How does a small protein grip a surface where greasy side chains lie among charges and exposed backbone groups? This site on a rhodanese domain-containing protein from Bacteroidota presents methionines, a tryptophan and an isoleucine, and a binder has to cover them without stranding their polar neighbours away from water. The candidate here is a 67-residue minibinder that meets the site with two helices.

Target sequence: MSYENVNLKEATIIDVRTPGEFCMGCVDGSINIPLDQVPQKIEDFKNMKKPVVVCCASGGRSAQAVQFLEANGVQELYNGGRWNVVAMRMI

Starting binder: SQEAVDALRAEFIRIQSGLDEEVERLGERLRRDPTEENRRALEAHIGGPRRTWDASKAELRRAIAAQ

Predicted structure:
């Protein structure tokens, strides 16, 4: 689900890109949980402050992460798409 | 003006998206041909995108403050 009605400044922002990509630039305050680590973090996602916005480079990885996490009972998740778009909206 | 701020946002998104694509391309090149030259090229490029990103944020913040 898209995040156009989400207050991004109150959201937990998760970036599922690789650590190398994350170092290139990221949403200030976002947390890097690379996509391949997401299955091991389901409980962390359930317990983190909501809403949760998941972003990546092009939207594909974040859509995968959101679909997987929703299927595993995580609520108030939003596909943020491209991290740079999310970041620029917050500035 | 709000129009000027919106134009800056769009420009910085376009610039950073291009840099993301270049890092992806350099990473693929290194995976196919793991030479020291290709490793250095990827590493050198990562520093540039971070500086560009920091500069874009600063410029956008200044434009917003000037409204």
């Amino acid at each position: 689900m898209s995040y156009e009605n989400v207050n991004l400044k109150e959201a937990t922002i998760i970036d599922v890109r690789t650590p190398g990509e994350f170092c290139m630039g990221c949403v200030d305050g976002s947390i890097n949980i690379p996509l391949d680590q997401v299955p091991q973090k389901i409980e962390d996602f359930k317990n983190m402050k909501k809403p949760v916005v998941v972003c990546c480079a092009s939207g594909g990885r974040s859509a995968q992460a959101v679909q997987f996490l929703e299927a595993n009972g995580v609520q108030e998740l939003y596909n943020g798409g491209r991290w740079n778009v999310v970041a620029m909206r917050m500035i | 003006s709000q129009e000027a701020v919106d134009a800056l946002r769009a420009e910085f998104i376009r610039i950073q998206s291009g840099l993301d694509e270049e890092v992806e391309r350099l990473g693929e090149r290194l995976r196919r041909d793991p030479t020291e030259e290709n490793r250095r090229a990827l590493e050198a490029h990562i520093g540039g995108p971070r500086r560009t990103w920091d500069a874009s944020k600063a410029e956008l913040r200044r434009a917003i403050a000037a409204q």

Every structure and verdict below comes from computed predictions of the interface, not from measured affinity. Each variant is compared with the parent sequence, meaning the best design up to that point, and its swaps are carried forward only if it scores above that parent.

## Variant 1: P49A

Binder P49, in the second helix, rests against target M24. What happens when alanine takes its place?

Prediction: The modelled interface improves greatly, and P49A is kept. A49 still touches target M24, and binder I46 now reaches target C23, although binder R9 loses its hydrogen bond to target I91 and binder W53 its contact with target N84. Proline lacks the amide hydrogen that helices use for bonding, so alanine probably lets this stretch settle better against the target.

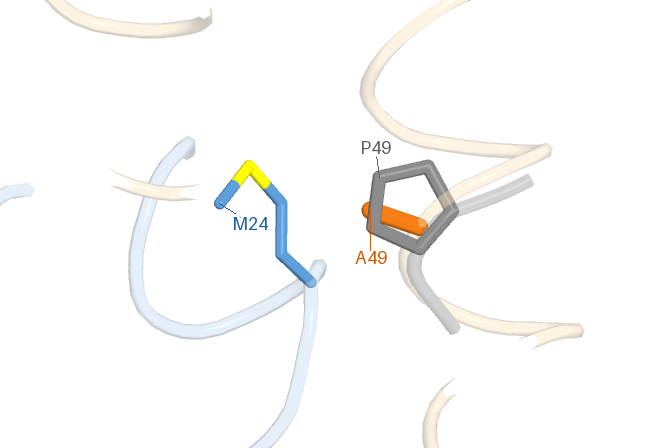
P49A beside target M24, with the old side chain in gray, the new one in orange and the target in blue. Only one of the repeated predictions is pictured each time, with dashes for its possible hydrogen bonds; the text counts only contacts that most of the models share.

## Variant 2: I46W

Binder I46 lies against target G20, C23 and M24. How does the much larger tryptophan fare there?

Prediction: It scores below the parent sequence. W46 keeps target G20 and M24 but loses C23, while binder D20 picks up target A57. A broad, rigid ring may fit this helical surface less closely than isoleucine does.

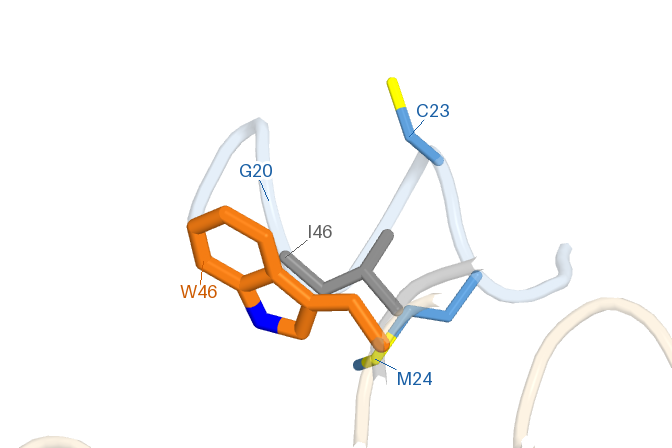
I46W with target G20, C23 and M24.

## Variant 3: Q16F

In the first helix, binder Q16 touches target W83 and N84. Does phenylalanine change the picture?

Prediction: The score is about level, so glutamine stays. F16 touches the same pair, while binder D20 gains target A57 and binder I13 stops leaning on target N84. These small shifts may cancel out.

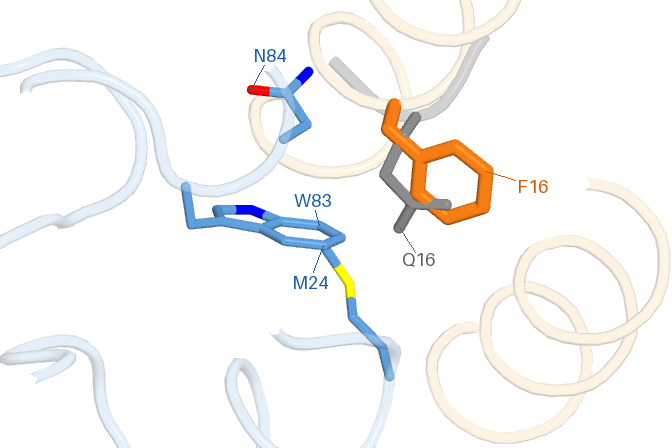
Q16F with target M24, W83 and N84.

## Variant 4: W53I

Binder W53, in the second helix, contacts target G25, W83, A87 and M88 and hydrogen-bonds to the backbone of C26. What follows from a swap to isoleucine?

Prediction: A large predicted loss. The model cannot place this binder with confidence, so there are no new contacts to read. Isoleucine is hydrophobic too, but it probably cannot replace the indole's wide face, and its side chain donates no hydrogen bond.

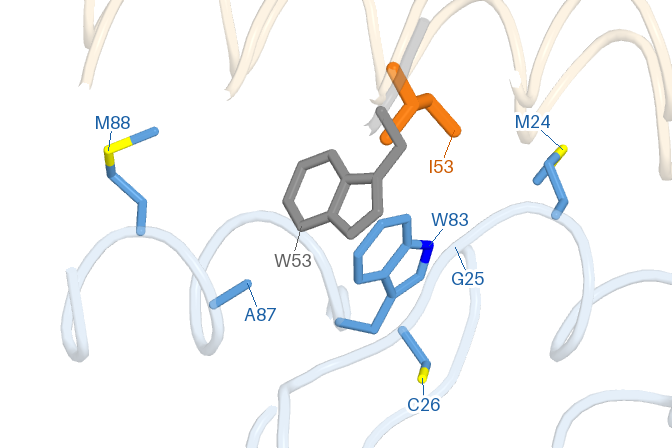
W53I with target M24, G25, C26, W83, A87 and M88.

## Variant 5: R9A

Early in the first helix, binder R9 lies along target M88 and hydrogen-bonds to its backbone. What does trimming it to alanine do?

Prediction: The variant is far less likely to bind, by the model. A9 still touches target M88, but the hydrogen bond is gone. This suggests that arginine's reach and polar tip supply something that simple contact does not.

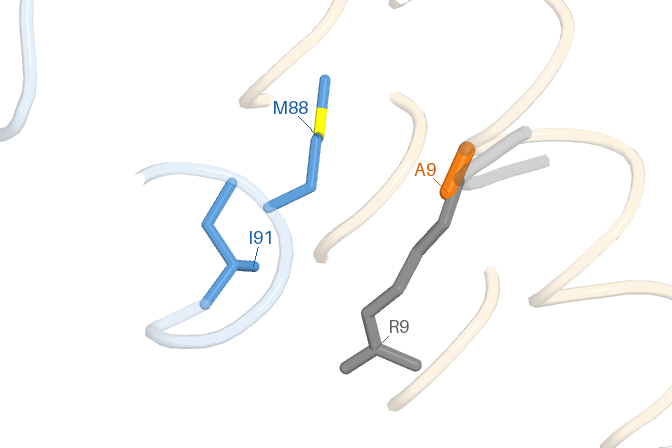
R9A with target M88 and I91.

## Variant 6: V23H

Binder V23, in the first helix, touches target M24. How does histidine compare?

Prediction: It scores above the parent sequence, and V23H is carried forward. H23 keeps target M24 and adds E21. A polar ring plausibly suits this border between a greasy side chain and an acidic one.

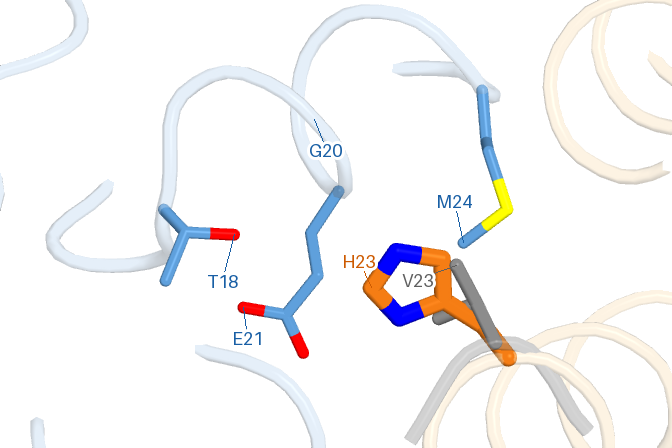
V23H with target T18, G20, E21 and M24.

## Variant 7: I64F

Near the end of the second helix, binder I64 meets target I91. What is the effect of phenylalanine here?

Prediction: The modelled interface deteriorates. F64 still meets target I91, but distant contacts lapse, between binder Q16 and target N84 and between binder I46 and target G20. The bulkier ring may tilt the whole binder.

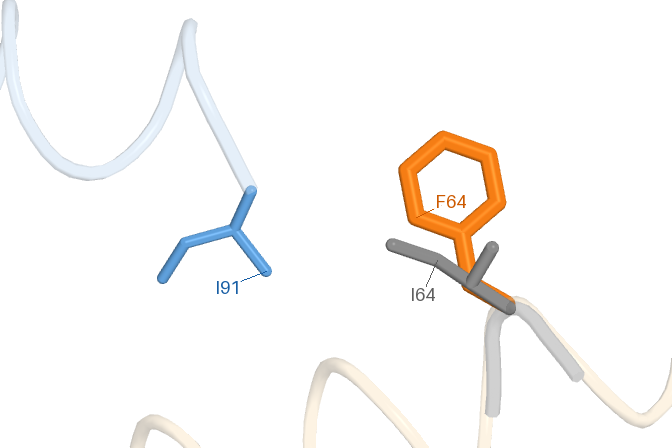
I64F with target I91.

## Variant 8: Q16M

Binder Q16 still sits against target W83 and N84. What if it becomes methionine, similar in size but nonpolar?

Prediction: A predicted gain, and Q16M joins the parent sequence. M16 touches only target W83. Elsewhere, binder D20 forms a salt bridge with target R17, binder R50 makes a backbone-to-backbone hydrogen bond with target M24, and binder L60 reaches target M88. The benefit may come from a flexible side chain letting the wider interface adjust.

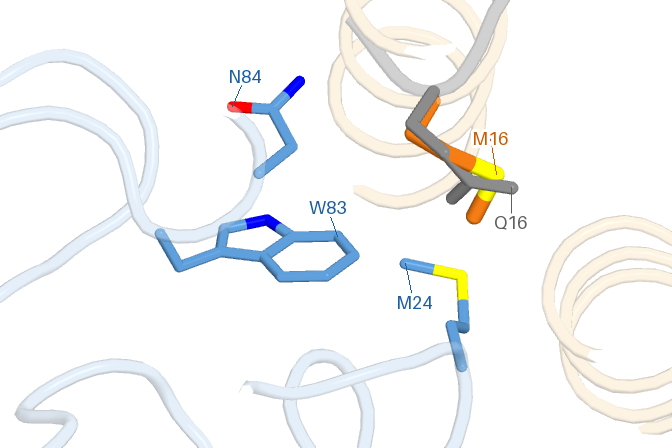
Q16M with target M24, W83 and N84.

## Variant 9: A49V

Binder A49 touches target M24. How does the interface respond to valine's two extra carbons?

Prediction: By the model, binding becomes less likely, so alanine stays. V49 still touches target M24, but binder D20 loses its salt bridge, binder R50 its backbone hydrogen bond, and binder I46 its contact with target C23. Since alanine outscores both proline and valine, this position seems to prefer a small residue that favors a helix.

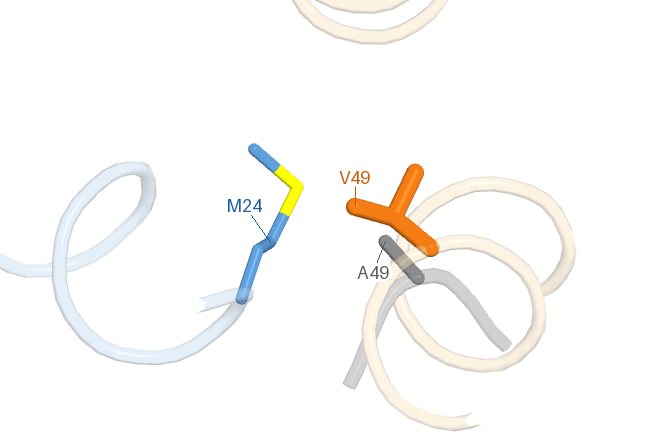
A49V with target M24.

## Variant 10: F12I+S17T+L19K

In the binder's first helix, F12 rests on target M88, S17 hydrogen-bonds to target R82 and N84, and L19 only grazes target M24. What comes of swapping them together for isoleucine, threonine and lysine?

Prediction: The modelled interface improves, and all three swaps are kept. I12 stays on target M88, T17 bonds to target N84 alone, and K19 remains at the fringe. Binder D20 gains contact with target A57. These changes offer no clear explanation, and no single swap can take the credit.

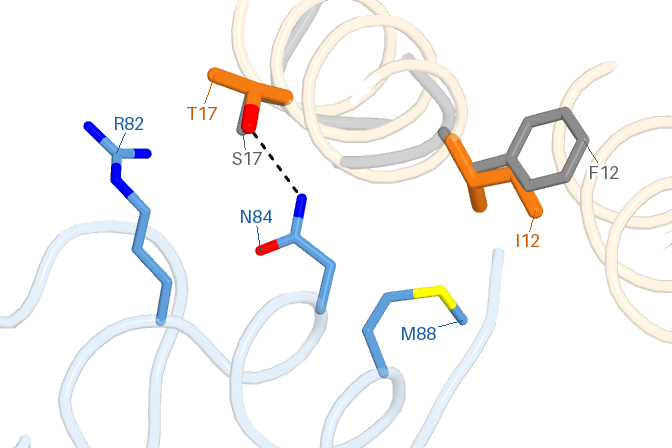
F12I+S17T with target R82, N84 and M88.

## Variant 11: R9F

Binder R9 now hydrogen-bonds to the backbones of target M88 and I91 while lying against M88. Where does phenylalanine leave the design?

Prediction: Far below the parent sequence. F9 contacts target M88 and R89, but its ring cannot supply the hydrogen bonds. With small and large nonpolar replacements both scoring poorly, those bonds are the likeliest reason that arginine matters.

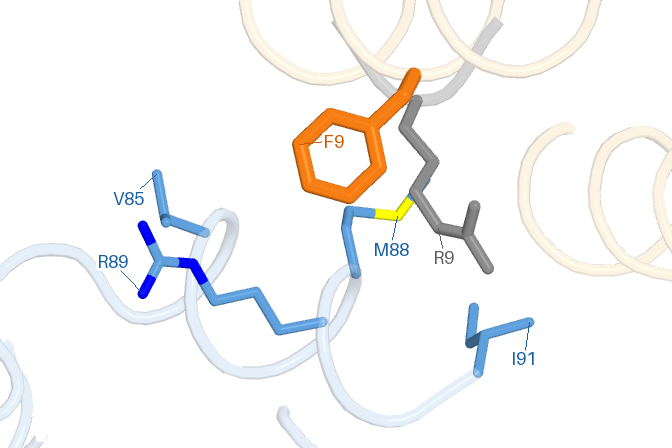
R9F with target V85, M88, R89 and I91.

## Variant 12: M16F

Binder M16 leans on target W83. How does phenylalanine do in the current parent sequence?

Prediction: There is little change, and methionine stays. F16 touches target N84 as well as W83. Phenylalanine has now tied with both glutamine and methionine, in different parents, so methionine's earlier advantage may depend on context and is hard to attribute to hydrophobicity alone.

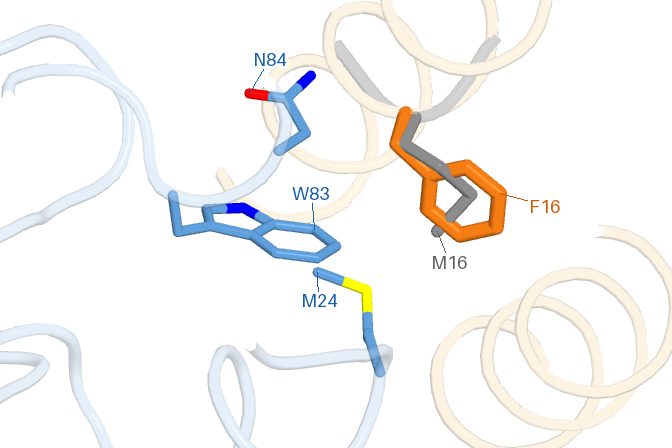
M16F with target M24, W83 and N84.

## Variant 13: R61L

Binder R61, in the second helix, forms a salt bridge with target D28. What happens when leucine removes the charge?

Prediction: The modelled interface holds steady, and the parent sequence is unchanged. L61 gives up the bridge and touches target I91, so the new packing may offset the loss, or the bridge may be worth little.

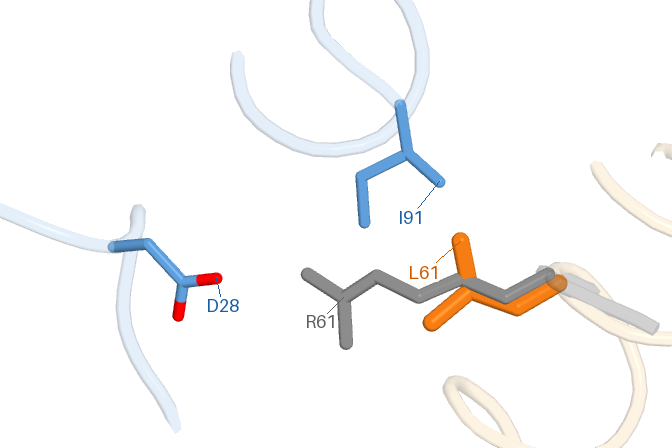
R61L with target D28 and I91.

## Variant 14: R61E

What if binder R61, paired with target D28, has its charge reversed by glutamate?

Prediction: The variant scores about the same and is not adopted. E61 has no bridge and only brushes target I91. With so little packing to compensate, the bridge looks dispensable, perhaps because binder K57 also pairs with target D28.

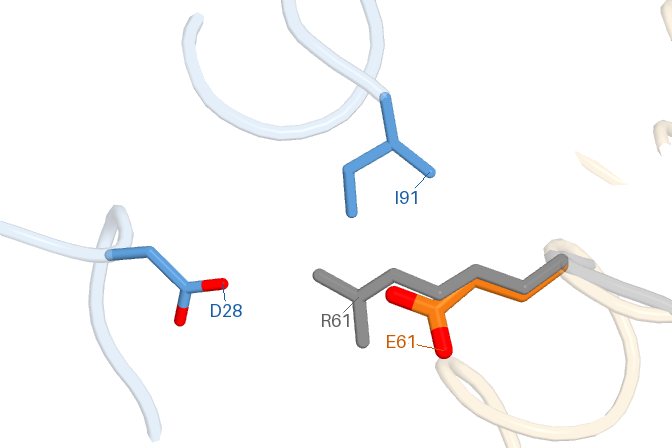
R61E with target D28 and I91.

## Variant 15: R61W

Does it matter if a bulky tryptophan replaces binder R61 and its salt bridge to target D28?

Prediction: Neither a gain nor a loss emerges, so arginine remains. W61 lies against target I91. Tolerance of such different side chains suggests an edge position with room to spare.

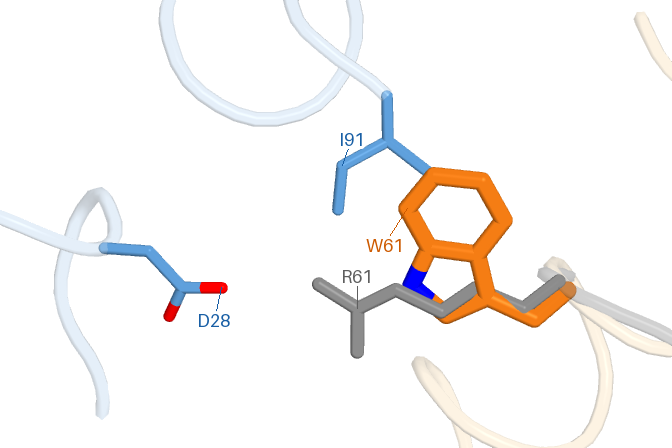
R61W with target D28 and I91.

## Variant 16: D20W

Binder D20, in the first helix, forms a salt bridge with target R17, hydrogen-bonds to target W83 and touches target A57. What does tryptophan do in its place?

Prediction: It roughly ties with the parent sequence, which keeps aspartate. W20 retains target A57 and trades the old polar links for packing and a hydrogen bond with target E21. Binder M16, H23 and I46 lose contact with target W83, E21 and G20 respectively, and binder E24 comes near the like-charged target E21. The level score probably hides offsetting changes.

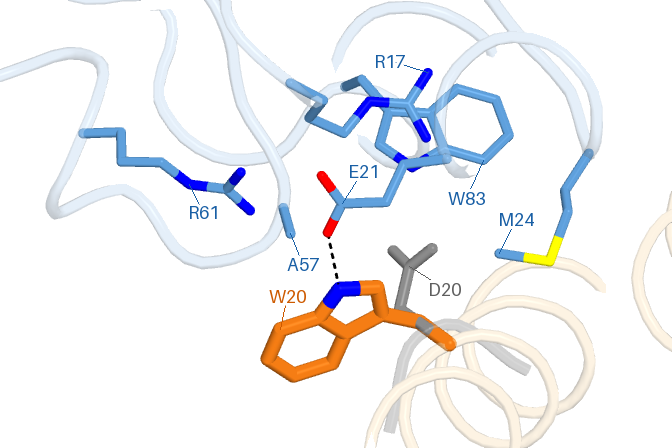
D20W with target R17, E21, M24, A57, R61 and W83.

## The resulting design

The best design carries F12I+Q16M+S17T+L19K+V23H+P49A. It scores far above the starting binder, and its interface is predicted with confidence.

Final binder: SQEAVDALRAEIIRIMTGKDEEHERLGERLRRDPTEENRRALEAHIGGARRTWDASKAELRRAIAAQ

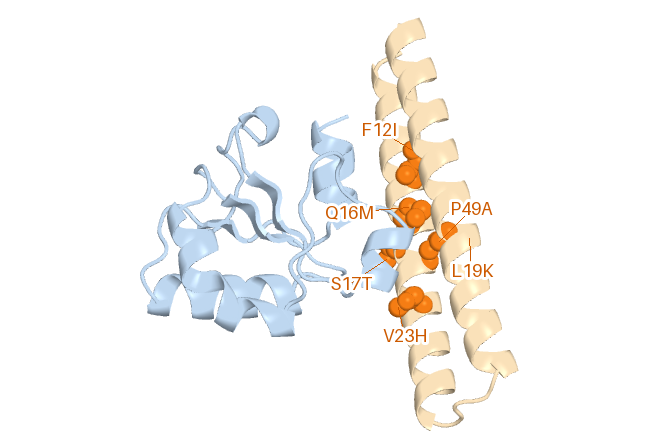
The whole final complex, with the target in pale blue, the binder in pale orange and side chains that differ from the start as orange spheres.

## What this target wants

The predictions favor two anchors on the binder: an arginine at position 9 that hydrogen-bonds to the target backbone at M88 and I91, and a tryptophan at 53 that spreads across target G25, W83, A87 and M88. Around target M24, they favor a small, helix-friendly alanine at binder position 49, isoleucine at 46, and a histidine at 23 that also reaches target E21.

In the best model, binder I12, I13, M16, L60 and I64 provide nonpolar cover for target W83, V85, M88 and I91, while binder T17, D20 and K57 pair with target N84, R17 and D28 respectively. There is some freedom: binder position 61 accepts either charge or a hydrophobic group, 16 accepts phenylalanine, and 20 accepts tryptophan.

The choices to avoid, by the model, are nonpolar replacements at binder position 9, a smaller aliphatic residue at 53, proline or valine at 49, and large aromatic rings at 46 or 64.